# Side-chain recognition between a minibinder and a Knr4/Smi1-like domain

The target, a bacterial Knr4/Smi1-like domain-containing protein: MVVEFFKKINKGDYKALKISLTKNQIENLMPFYFEGKEEFILFYLTFNGVYFPKGAKISTESFLDVDEDEYYELELEYIYDIEYILEIKEAIKEQSEEVKKFAETHIPFARNAGGNDFFIEIPTGKIKYVSWEYGIEDGLIEVAPSFKDFCGAIEPW

The starting binder, a 77-residue minibinder: MKALEALLADNNRDARYALVLVDGELFKIDASDLQVAKKKLKERGYRREGSIIAVRYRGKIFIFEVKNGKLKLIEKL

Backbone model:
């Protein structure tokens, strides 16, 4: 069975990080409900994390009618393996009370080379991004309506 | 003249800064992404209507024009 997650970036431009997991393992590690979780599970059955050695990008304009004064071409370096997702979710809580509250409803699943994170919002499944230099209040960007849409929009940098 | 040549010759792949060319002057802005670079430019007052601002980040060049106090992308390379 062939499942296509990446529609705009070639196999030579990404590498799987770890051996994939079973469905039960994924569900046990990720007990959180969010819309589109089925696609997230299918992804992690195939790839337990992904690295983009030549860089990748996603443009928020692909999905959202955003304010035209800001162009958001967001670089992407990693989609985390699932155990690292859990480690990052805990680790970011130490940044501040604001980030701790944010982490209760957002799952960090990817990052760029500058160290900024992409998130899945609970329970909507919407994809968000935070520029940590500006924090949640000023650095939060909407990216894509779902994990599936996010993966399908990834392009080479 | 030399600032433009320096911008074009830079092979900056570092994710920690952007190079900015505006009004013939080249300087660095510490930035972990392009959005941070844009925000810092606006905070530093680079909002003169009609100005052309070139920003190079991780090897790509983004050309902005200031319109109505906003940085509007007009070209990328």
């Amino acid at each position: 069975m062939v499942v296509e997650f990446f529609k705009k970036i070639n196999k030579g431009d990404y590498k799987a990080l770890k051996i994939s997991l079973t469905k039960n393992q994924i569900e046990n590690l990720m007990p959180f409900y969010f819309e589109g979780k089925e696609e997230f599970i299918l992804f992690y059955l195939t790839f337990n994390g992904v690295y983009f050695p030549k860089g990748a990008k996603i443009s928020t304009e692909s999905f959202l009618d955003v304010d035209e004064d800001e162009y958001y071409e967001l670089e992407l370096e990693y989609i985390y393996d699932i155990e690292y997702i859990l480690e990052i979710k805990e680790a970011i809580k130490e940044q501040s009370e604001e980030v701790k509250k944010f982490a209760e409803t957002h799952i960090p699943f990817a990052r760029n080379a500058g160290g900024n994170d992409f998130f899945i919002e609970i329970p909507t499944g919407k994809i968000k991004y935070v520029s940590w230099e500006y924090g949640i209040e000023d650095g939060l960007i909407e990216v894509a309506p779902s994990f599936k849409d996010f993966c399908g929009a990834i392009e080479p940098w | 003249m030399k600032a433009l040549e320096a911008l074009l010759a830079d092979n900056n792949r570092d994710a920690r800064y952007a190079l900015v060319l505006v009004d013939g002057e080249l300087f660095k802005i510490d930035a972990s992404d392009l959005q941070v670079a844009k925000k810092k430019l606006k905070e530093r007052g680079y909002r003169r209507e009609g100005s052309i601002i070139a920003v190079r980040y991780r090897g790509k060049i983004f050309i902005f024009e200031v319109k109505n106090g906003k940085l509007k992308l007009i070209e990328k390379l």

The site combined aromatic target residues (Tyr71, Tyr72, Tyr134, Trp157), acidic ones (Asp69, Glu73, Glu75, Glu133) and a polar cluster (Asn116, Tyr129, Ser131). The binder met it mainly with helix 2, the preceding loop and residues in or near strands 3 to 5. All structures, and all judgments of whether binding rose, fell or held, came from computation rather than measurement.

## Round 1: K28E and K38A

In this model, K28E with K38A appeared to leave the binder better at binding, and the pair entered the baseline, the best design so far. Position 28, in strand 2, made no lasting contact as either residue. In helix 2, Lys38 had only grazed target Asp69, Glu70 and Tyr71, whereas Ala38 packed against target Tyr72. A short side chain may have fitted more closely, although neither mutation was tested alone.

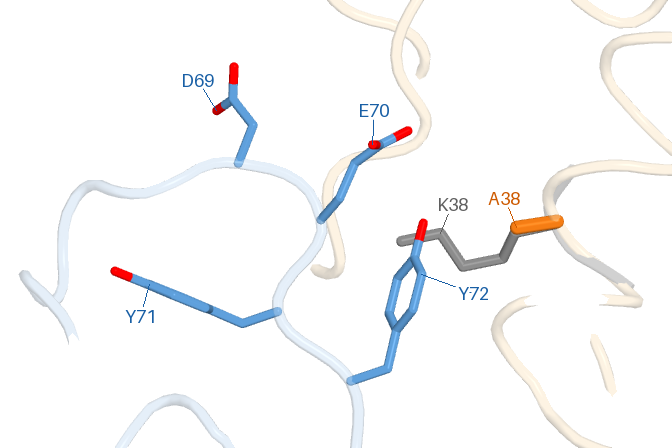
K38A beside target Asp69, Glu70, Tyr71 and Tyr72, with the old side chain gray, the new one orange and target residues blue. Only one of the repeated predictions is pictured each time, with dashes for its possible hydrogen bonds; the description keeps to bonds found in a majority of the models.

## Round 2: Q35S, K39E and K70E

Introducing Q35S, K39E and K70E sharply decreased predicted affinity. No reliable pose emerged. In helix 2, Gln35 had lain against target Tyr72 and Ile141, while Lys39 had touched target Tyr134 and hydrogen-bonded to the target's Asp138 backbone. Lys70, in strand 5, had adjoined target Asp69 and Glu70. Reversing charges beside an acidic surface plausibly caused repulsion, but lost packing could also have contributed.

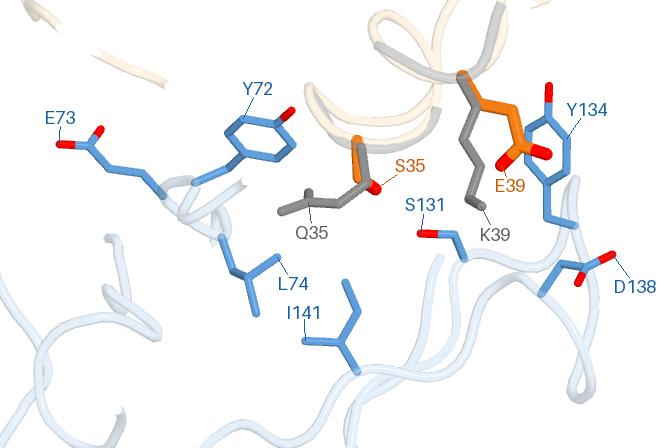
Q35S and K39E, laid onto the earlier pose, near target Tyr72, Tyr134, Asp138 and Ile141.

## Round 3: L71F

The computed outcome for L71F, compared with the baseline, was a gain, and it was carried forward. This strand 5 residue had made backbone hydrogen bonds to target Glu70 and Tyr72, and as phenylalanine it kept only the former. The contacts did not explain the improvement.

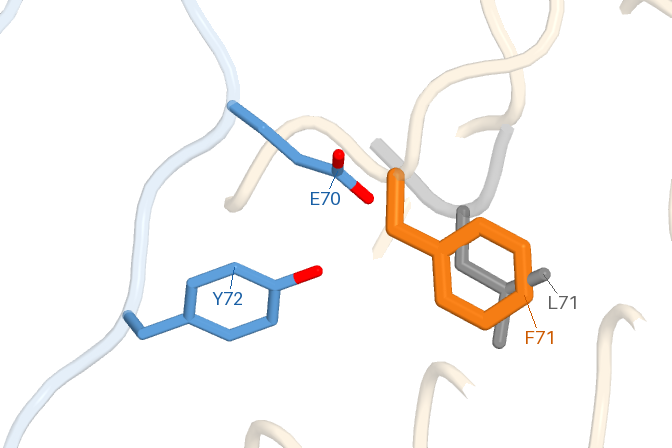
L71F with target Glu70 and Tyr72.

## Round 4: L34M and V36I

When L34M and V36I were introduced into helix 2, predicted binding declined steeply. Leu34 had skimmed target Tyr72, whereas Met34 rested on target Tyr71. Ile36 added target Ser131 to valine's partners, Glu133 and Tyr134. Meanwhile, target Glu133 lost its hydrogen bonds with binder Ser32 and a salt bridge that the baseline had acquired through binder Arg16. Added bulk may have disturbed this polar network.

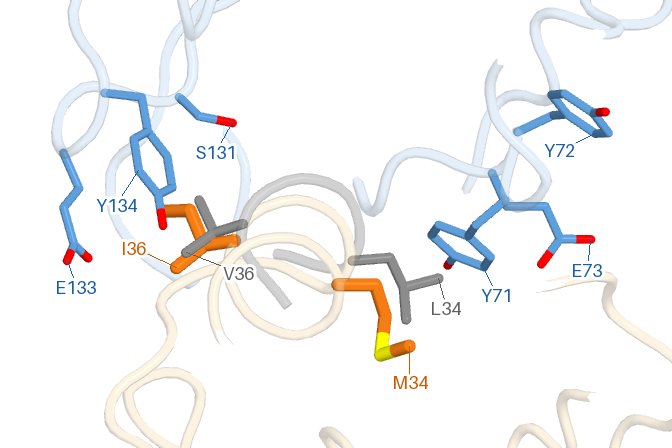
V36I and L34M near target Tyr71, Tyr72, Ser131, Glu133 and Tyr134.

## Round 5: E43Y

The modelled effect of E43Y was strongly unfavorable for binding. Glu43, in helix 2, had both touched and hydrogen-bonded to target Tyr134, but Tyr43 found no stable partner. Binder Arg16 and Ser32 again lost their bonds to target Glu133. A carboxylate suits a tyrosine hydroxyl, and the larger ring apparently could not take its place.

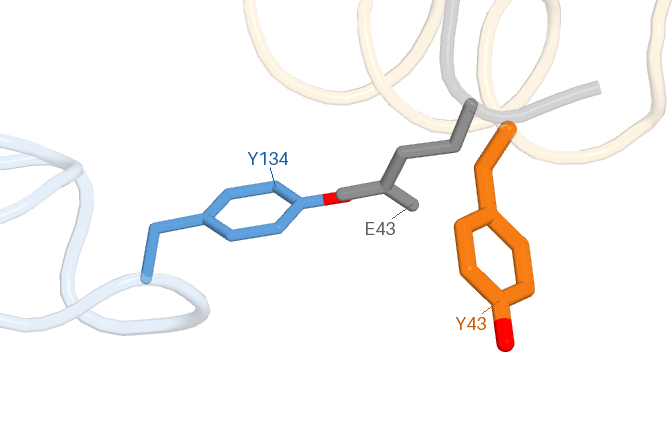
E43Y beside target Tyr134.

## Round 6: V36A

With V36A, the binder was predicted to hold the target about as firmly, so the baseline stood. Alanine retained the contact with target Tyr134 but gave up target Glu133, against which binder Ser32 now packed. Valine's extra methyl groups seemed dispensable here.

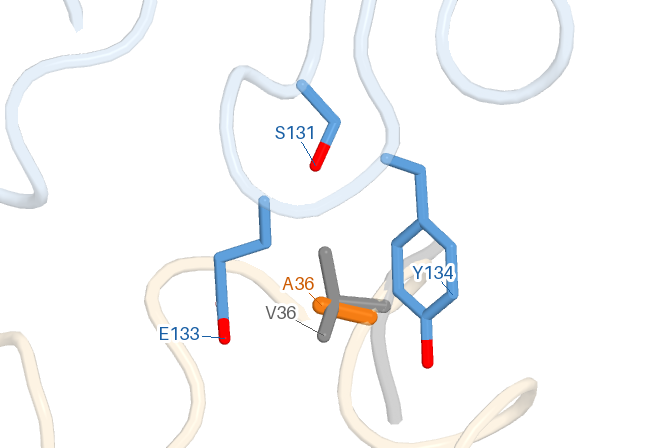
V36A with target Ser131, Glu133 and Tyr134.

## Round 7: Q35F, V36A and F71W

In this model, Q35F, V36A and F71W together appeared to improve binding, and all three joined the baseline. Phe35 kept glutamine's partners, target Tyr72 and Ile141, and also reached target Ser131, Tyr134 and Gly139. Ala36 again touched only target Tyr134, while Trp71 shifted the backbone hydrogen bonding from target Glu70 to Asp69.

A broad nonpolar ring suits a pocket lined by tyrosines and isoleucine, making Phe35 a plausible contributor, though its share was not isolated.

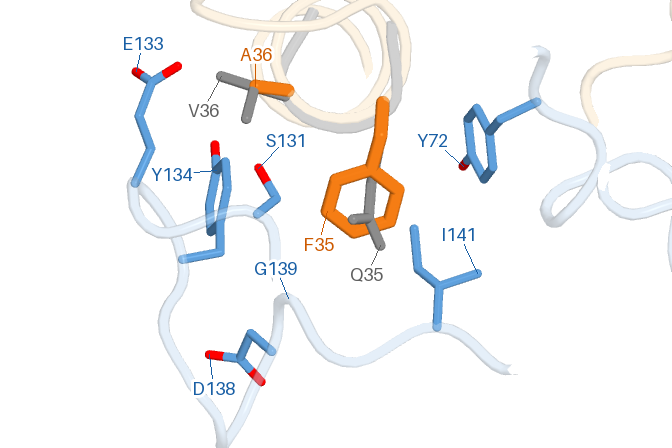
Q35F and V36A among target Tyr72, Ser131, Glu133, Tyr134, Gly139 and Ile141.

## Round 8: A15S and F35Q

Introducing A15S and F35Q greatly decreased predicted affinity. The loop residue Ser15 preserved alanine's contact with target Ala113 and added a hydrogen bond to its backbone. Gln35 abandoned the ring's pocket, touching target Leu74 and bonding to the backbone of target Tyr71 and Glu73. The new hydrogen bonds probably could not repay the lost aromatic packing, although a cost from Ser15 remained possible.

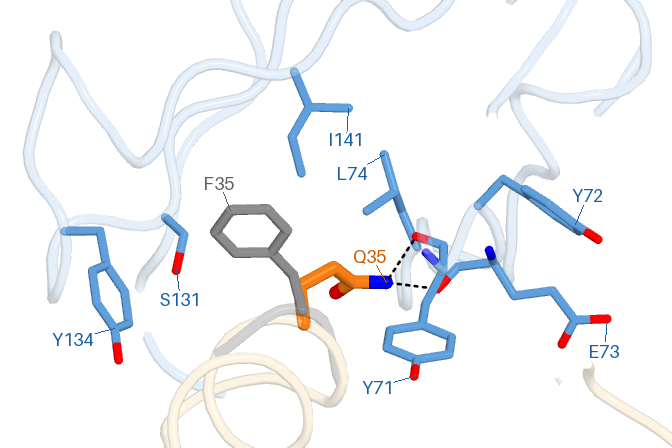
F35Q near target Tyr71, Tyr72, Glu73, Leu74, Tyr134 and Ile141.

## Round 9: L34I, A38G and L73I

Against the baseline, the computed outcome for L34I, A38G and L73I was a loss. Ile34 still brushed target Glu73 but no longer Tyr72, and Gly38 lost alanine's light touch on target Tyr72. In strand 5, Ile73 gave up leucine's packing against target Tyr71. Thinner coverage of these tyrosines may have mattered, as may glycine's tendency to destabilize helices.

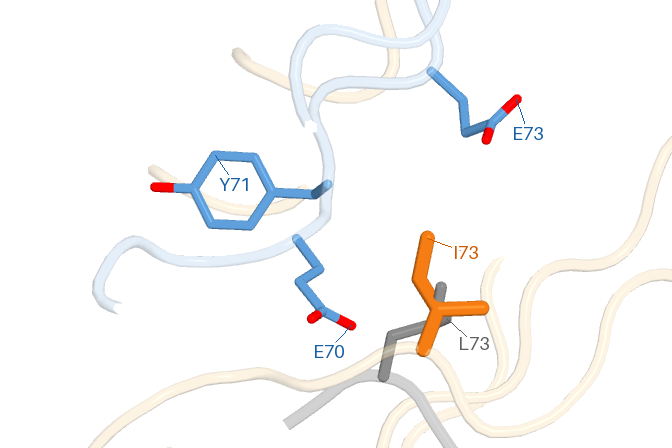
L73I beside target Glu70, Tyr71 and Glu73.

## Round 10: K40R and K70I

When K40R and K70I entered the baseline, predicted binding declined. In helix 2, Arg40 kept lysine's salt bridge to target Glu133 but exchanged packing on target Tyr134 for a backbone hydrogen bond. Ile70 lay against target Glu68 and Asp69, without lysine's salt bridge to target Asp67. A hydrocarbon side chain seemed poorly matched to this acidic loop, though either mutation could have been responsible.

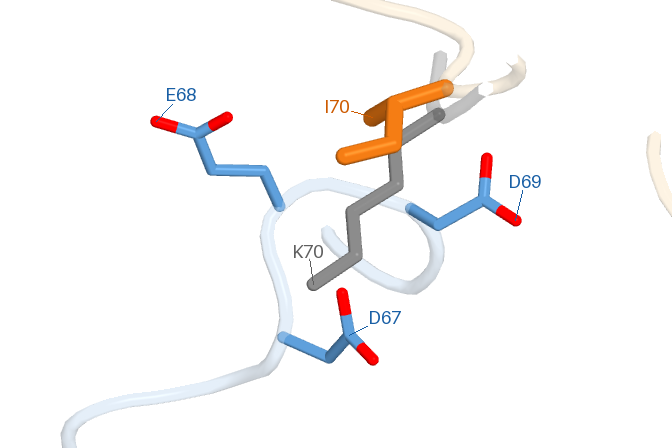
K70I with target Asp67, Glu68 and Asp69.

## Round 11: A36V

The modelled effect of A36V was unfavorable for binding. Valine added target Glu133 to alanine's contact with Tyr134, while binder Arg16 lost its salt bridge to that glutamate and binder Ser32 stopped packing against it. Valine and alanine had been interchangeable in round 6, so the preference depended on context. Perhaps neighboring Phe35 now left less room.

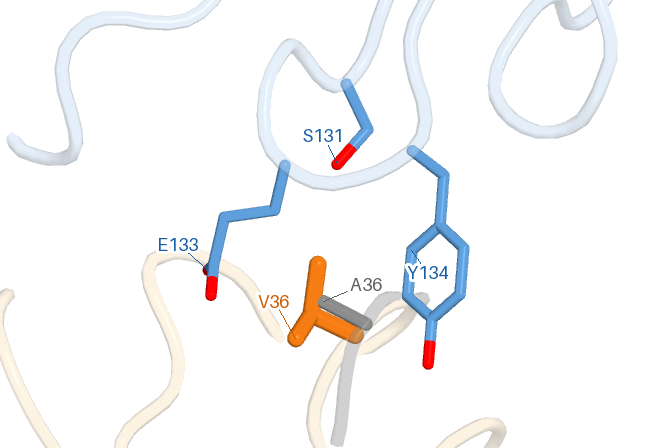
A36V with target Ser131, Glu133 and Tyr134.

## Round 12: D33S, A36R and K39Y

With D33S, A36R and K39Y, the binder was predicted to hold the target far less firmly. The complex could not be modelled with confidence. Asp33, in the loop before helix 2, had hydrogen-bonded to target Asn116, Tyr129 and Ser131, while Ala36 and Lys39 had flanked target Tyr134. Serine may have been too short for that network, or the larger residues may have crowded the tyrosine.

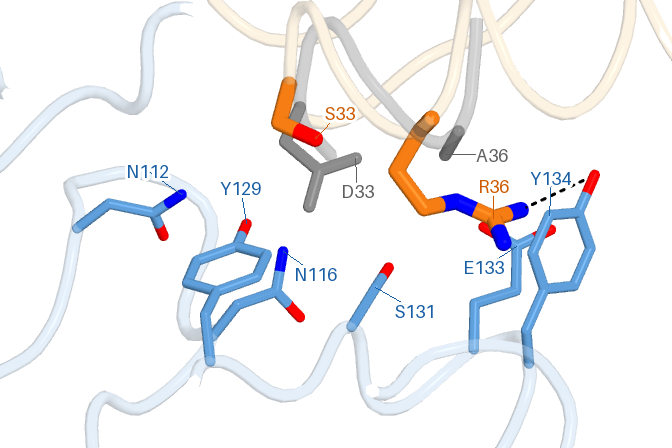
D33S and A36R near target Asn116, Tyr129, Ser131, Glu133 and Tyr134.

## Round 13: D33T and K42M

In this model, D33T with K42M appeared to leave the binder much worse at binding. Again there was no trustworthy pose. Threonine removed the carboxylate facing the polar cluster. Methionine removed the amine through which Lys42, in helix 2, had formed a salt bridge with target Asp69 and hydrogen bonds to its backbone and to target Tyr72. Either loss might have unseated the binder.

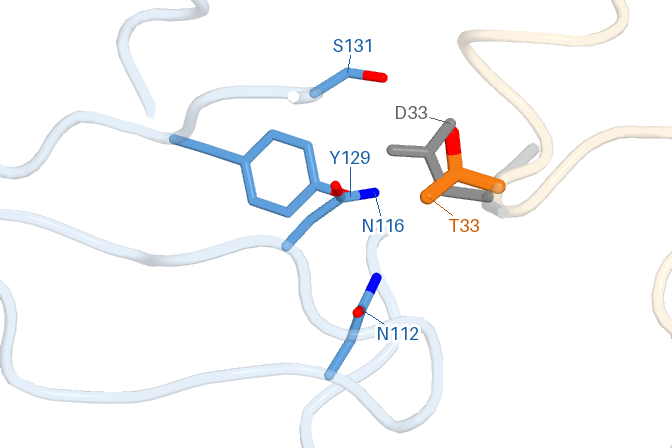
D33T near target Asn112, Asn116, Tyr129 and Ser131.

## Round 14: K39V and K60V

Introducing K39V and K60V decreased predicted affinity. Val39 still touched target Tyr134, and Val60, in strand 4, still touched target Trp157. However, the salt bridge from Lys60 to target Glu73 disappeared. Relief from the like charge of nearby target Lys57 apparently did not compensate, suggesting that packing alone could not replace these lysines together.

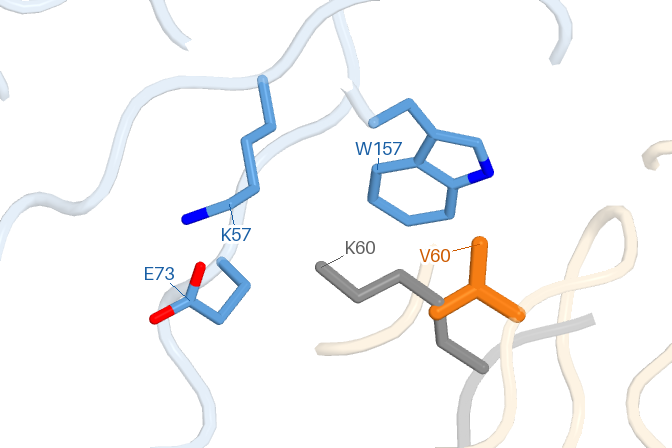
K60V with target Lys57, Glu73 and Trp157.

## Round 15: L34A and W71K

The computed outcome for L34A and W71K, relative to the baseline, was a large loss. Ala34 grazed target Tyr72 and Glu73, as leucine had. Lys71 packed against and hydrogen-bonded to target Asp69, but lost tryptophan's backbone-to-backbone bond. Farther away, binder Ala15 left target Ala113 and binder Ser32 left target Gly114. The large hydrophobic residues may have supported the binder's own shape, something these contacts could not establish.

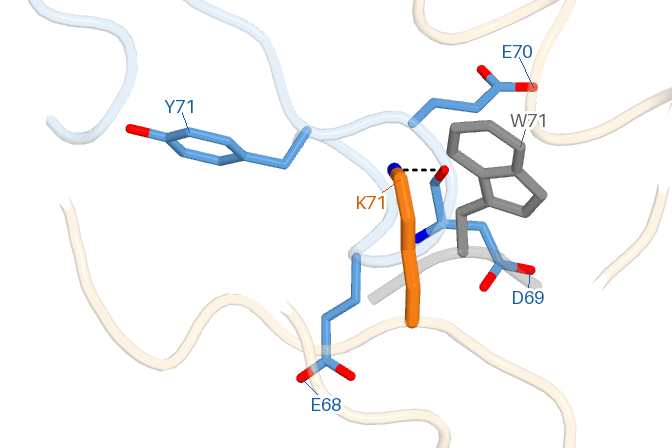
W71K beside target Glu68, Asp69, Glu70 and Tyr71.

## Round 16: D33N

When D33N was introduced, predicted binding fell sharply. Asparagine kept the hydrogen bond to target Ser131 but lost those to target Asn116 and Tyr129, and binder Phe35 no longer packed against target Tyr134. Because the two side chains are similar in size, this isolated change suggested that the cluster required a charged hydrogen-bond acceptor, even with target Glu133 nearby.

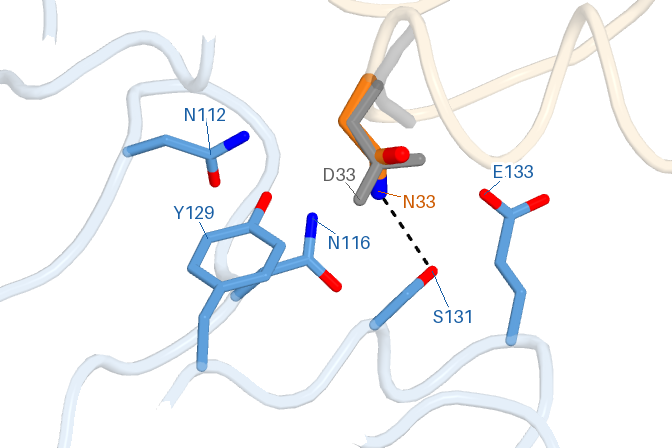
D33N among target Asn112, Asn116, Tyr129, Ser131 and Glu133.

## Round 17: F35S and Y57F

The modelled effect of F35S with Y57F was strongly unfavorable for binding. Of the ring's partners, Ser35 retained only target Tyr72. In strand 3, Phe57 lay against target Trp157 just as tyrosine had. The vacated pocket was therefore the likelier cause, consistent with round 8, although the mutations were not separated.

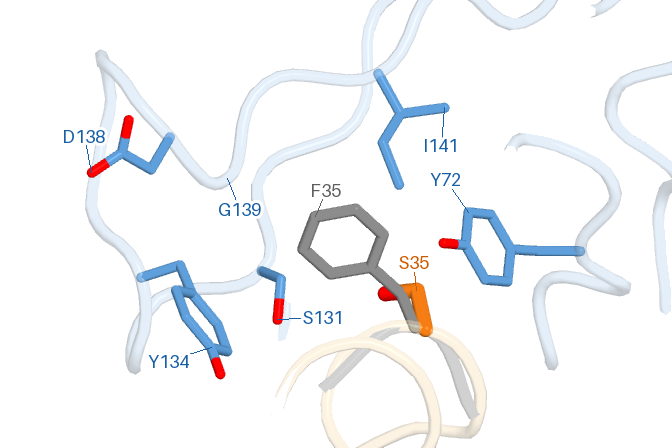
F35S near target Tyr72, Ser131, Tyr134, Gly139 and Ile141.

## The best design and the target's preferences

The round 7 design, carrying K28E, Q35F, V36A, K38A and L71W, was the best overall. Its interface was modelled with confidence, and it was predicted to bind far better than the starting binder.

Its sequence: MKALEALLADNNRDARYALVLVDGELFEIDASDLFAAAKKLKERGYRREGSIIAVRYRGKIFIFEVKNGKWKLIEKL

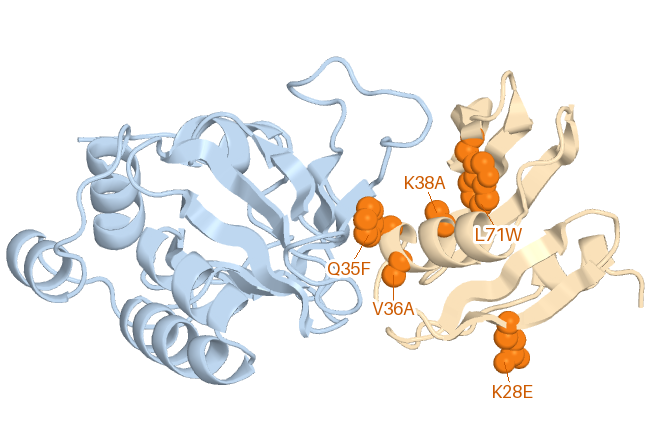
The final complex, with the target pale blue, the binder pale orange and side chains that differ from the start as orange spheres.

The predictions favored an aspartate at binder position 33, accepting hydrogen bonds from target Asn116, Tyr129 and Ser131. Beside it, they favored phenylalanine at 35, filling the pocket between target Tyr72, Tyr134 and Ile141, together with a small alanine at 36. Glutamate at 43 suited target Tyr134. An aromatic residue was favored at binder position 71, although its contacts did not show why.

Around this core, the best design paired binder Arg16 and Lys40 with target Glu133, binder Lys42 and Lys70 with the target's acidic Asp67–Asp69 loop, and binder Lys60 with target Glu73. Binder Tyr57, Arg58 and Lys60 covered target Trp157. These assignments were less certain, because none of these residues was changed alone.

The predictions argued against neutralizing Asp33, placing tyrosine at 43, enlarging position 36 beside Phe35 and, from combined mutations, shrinking Phe35 or removing positive charges that faced the target's carboxylates.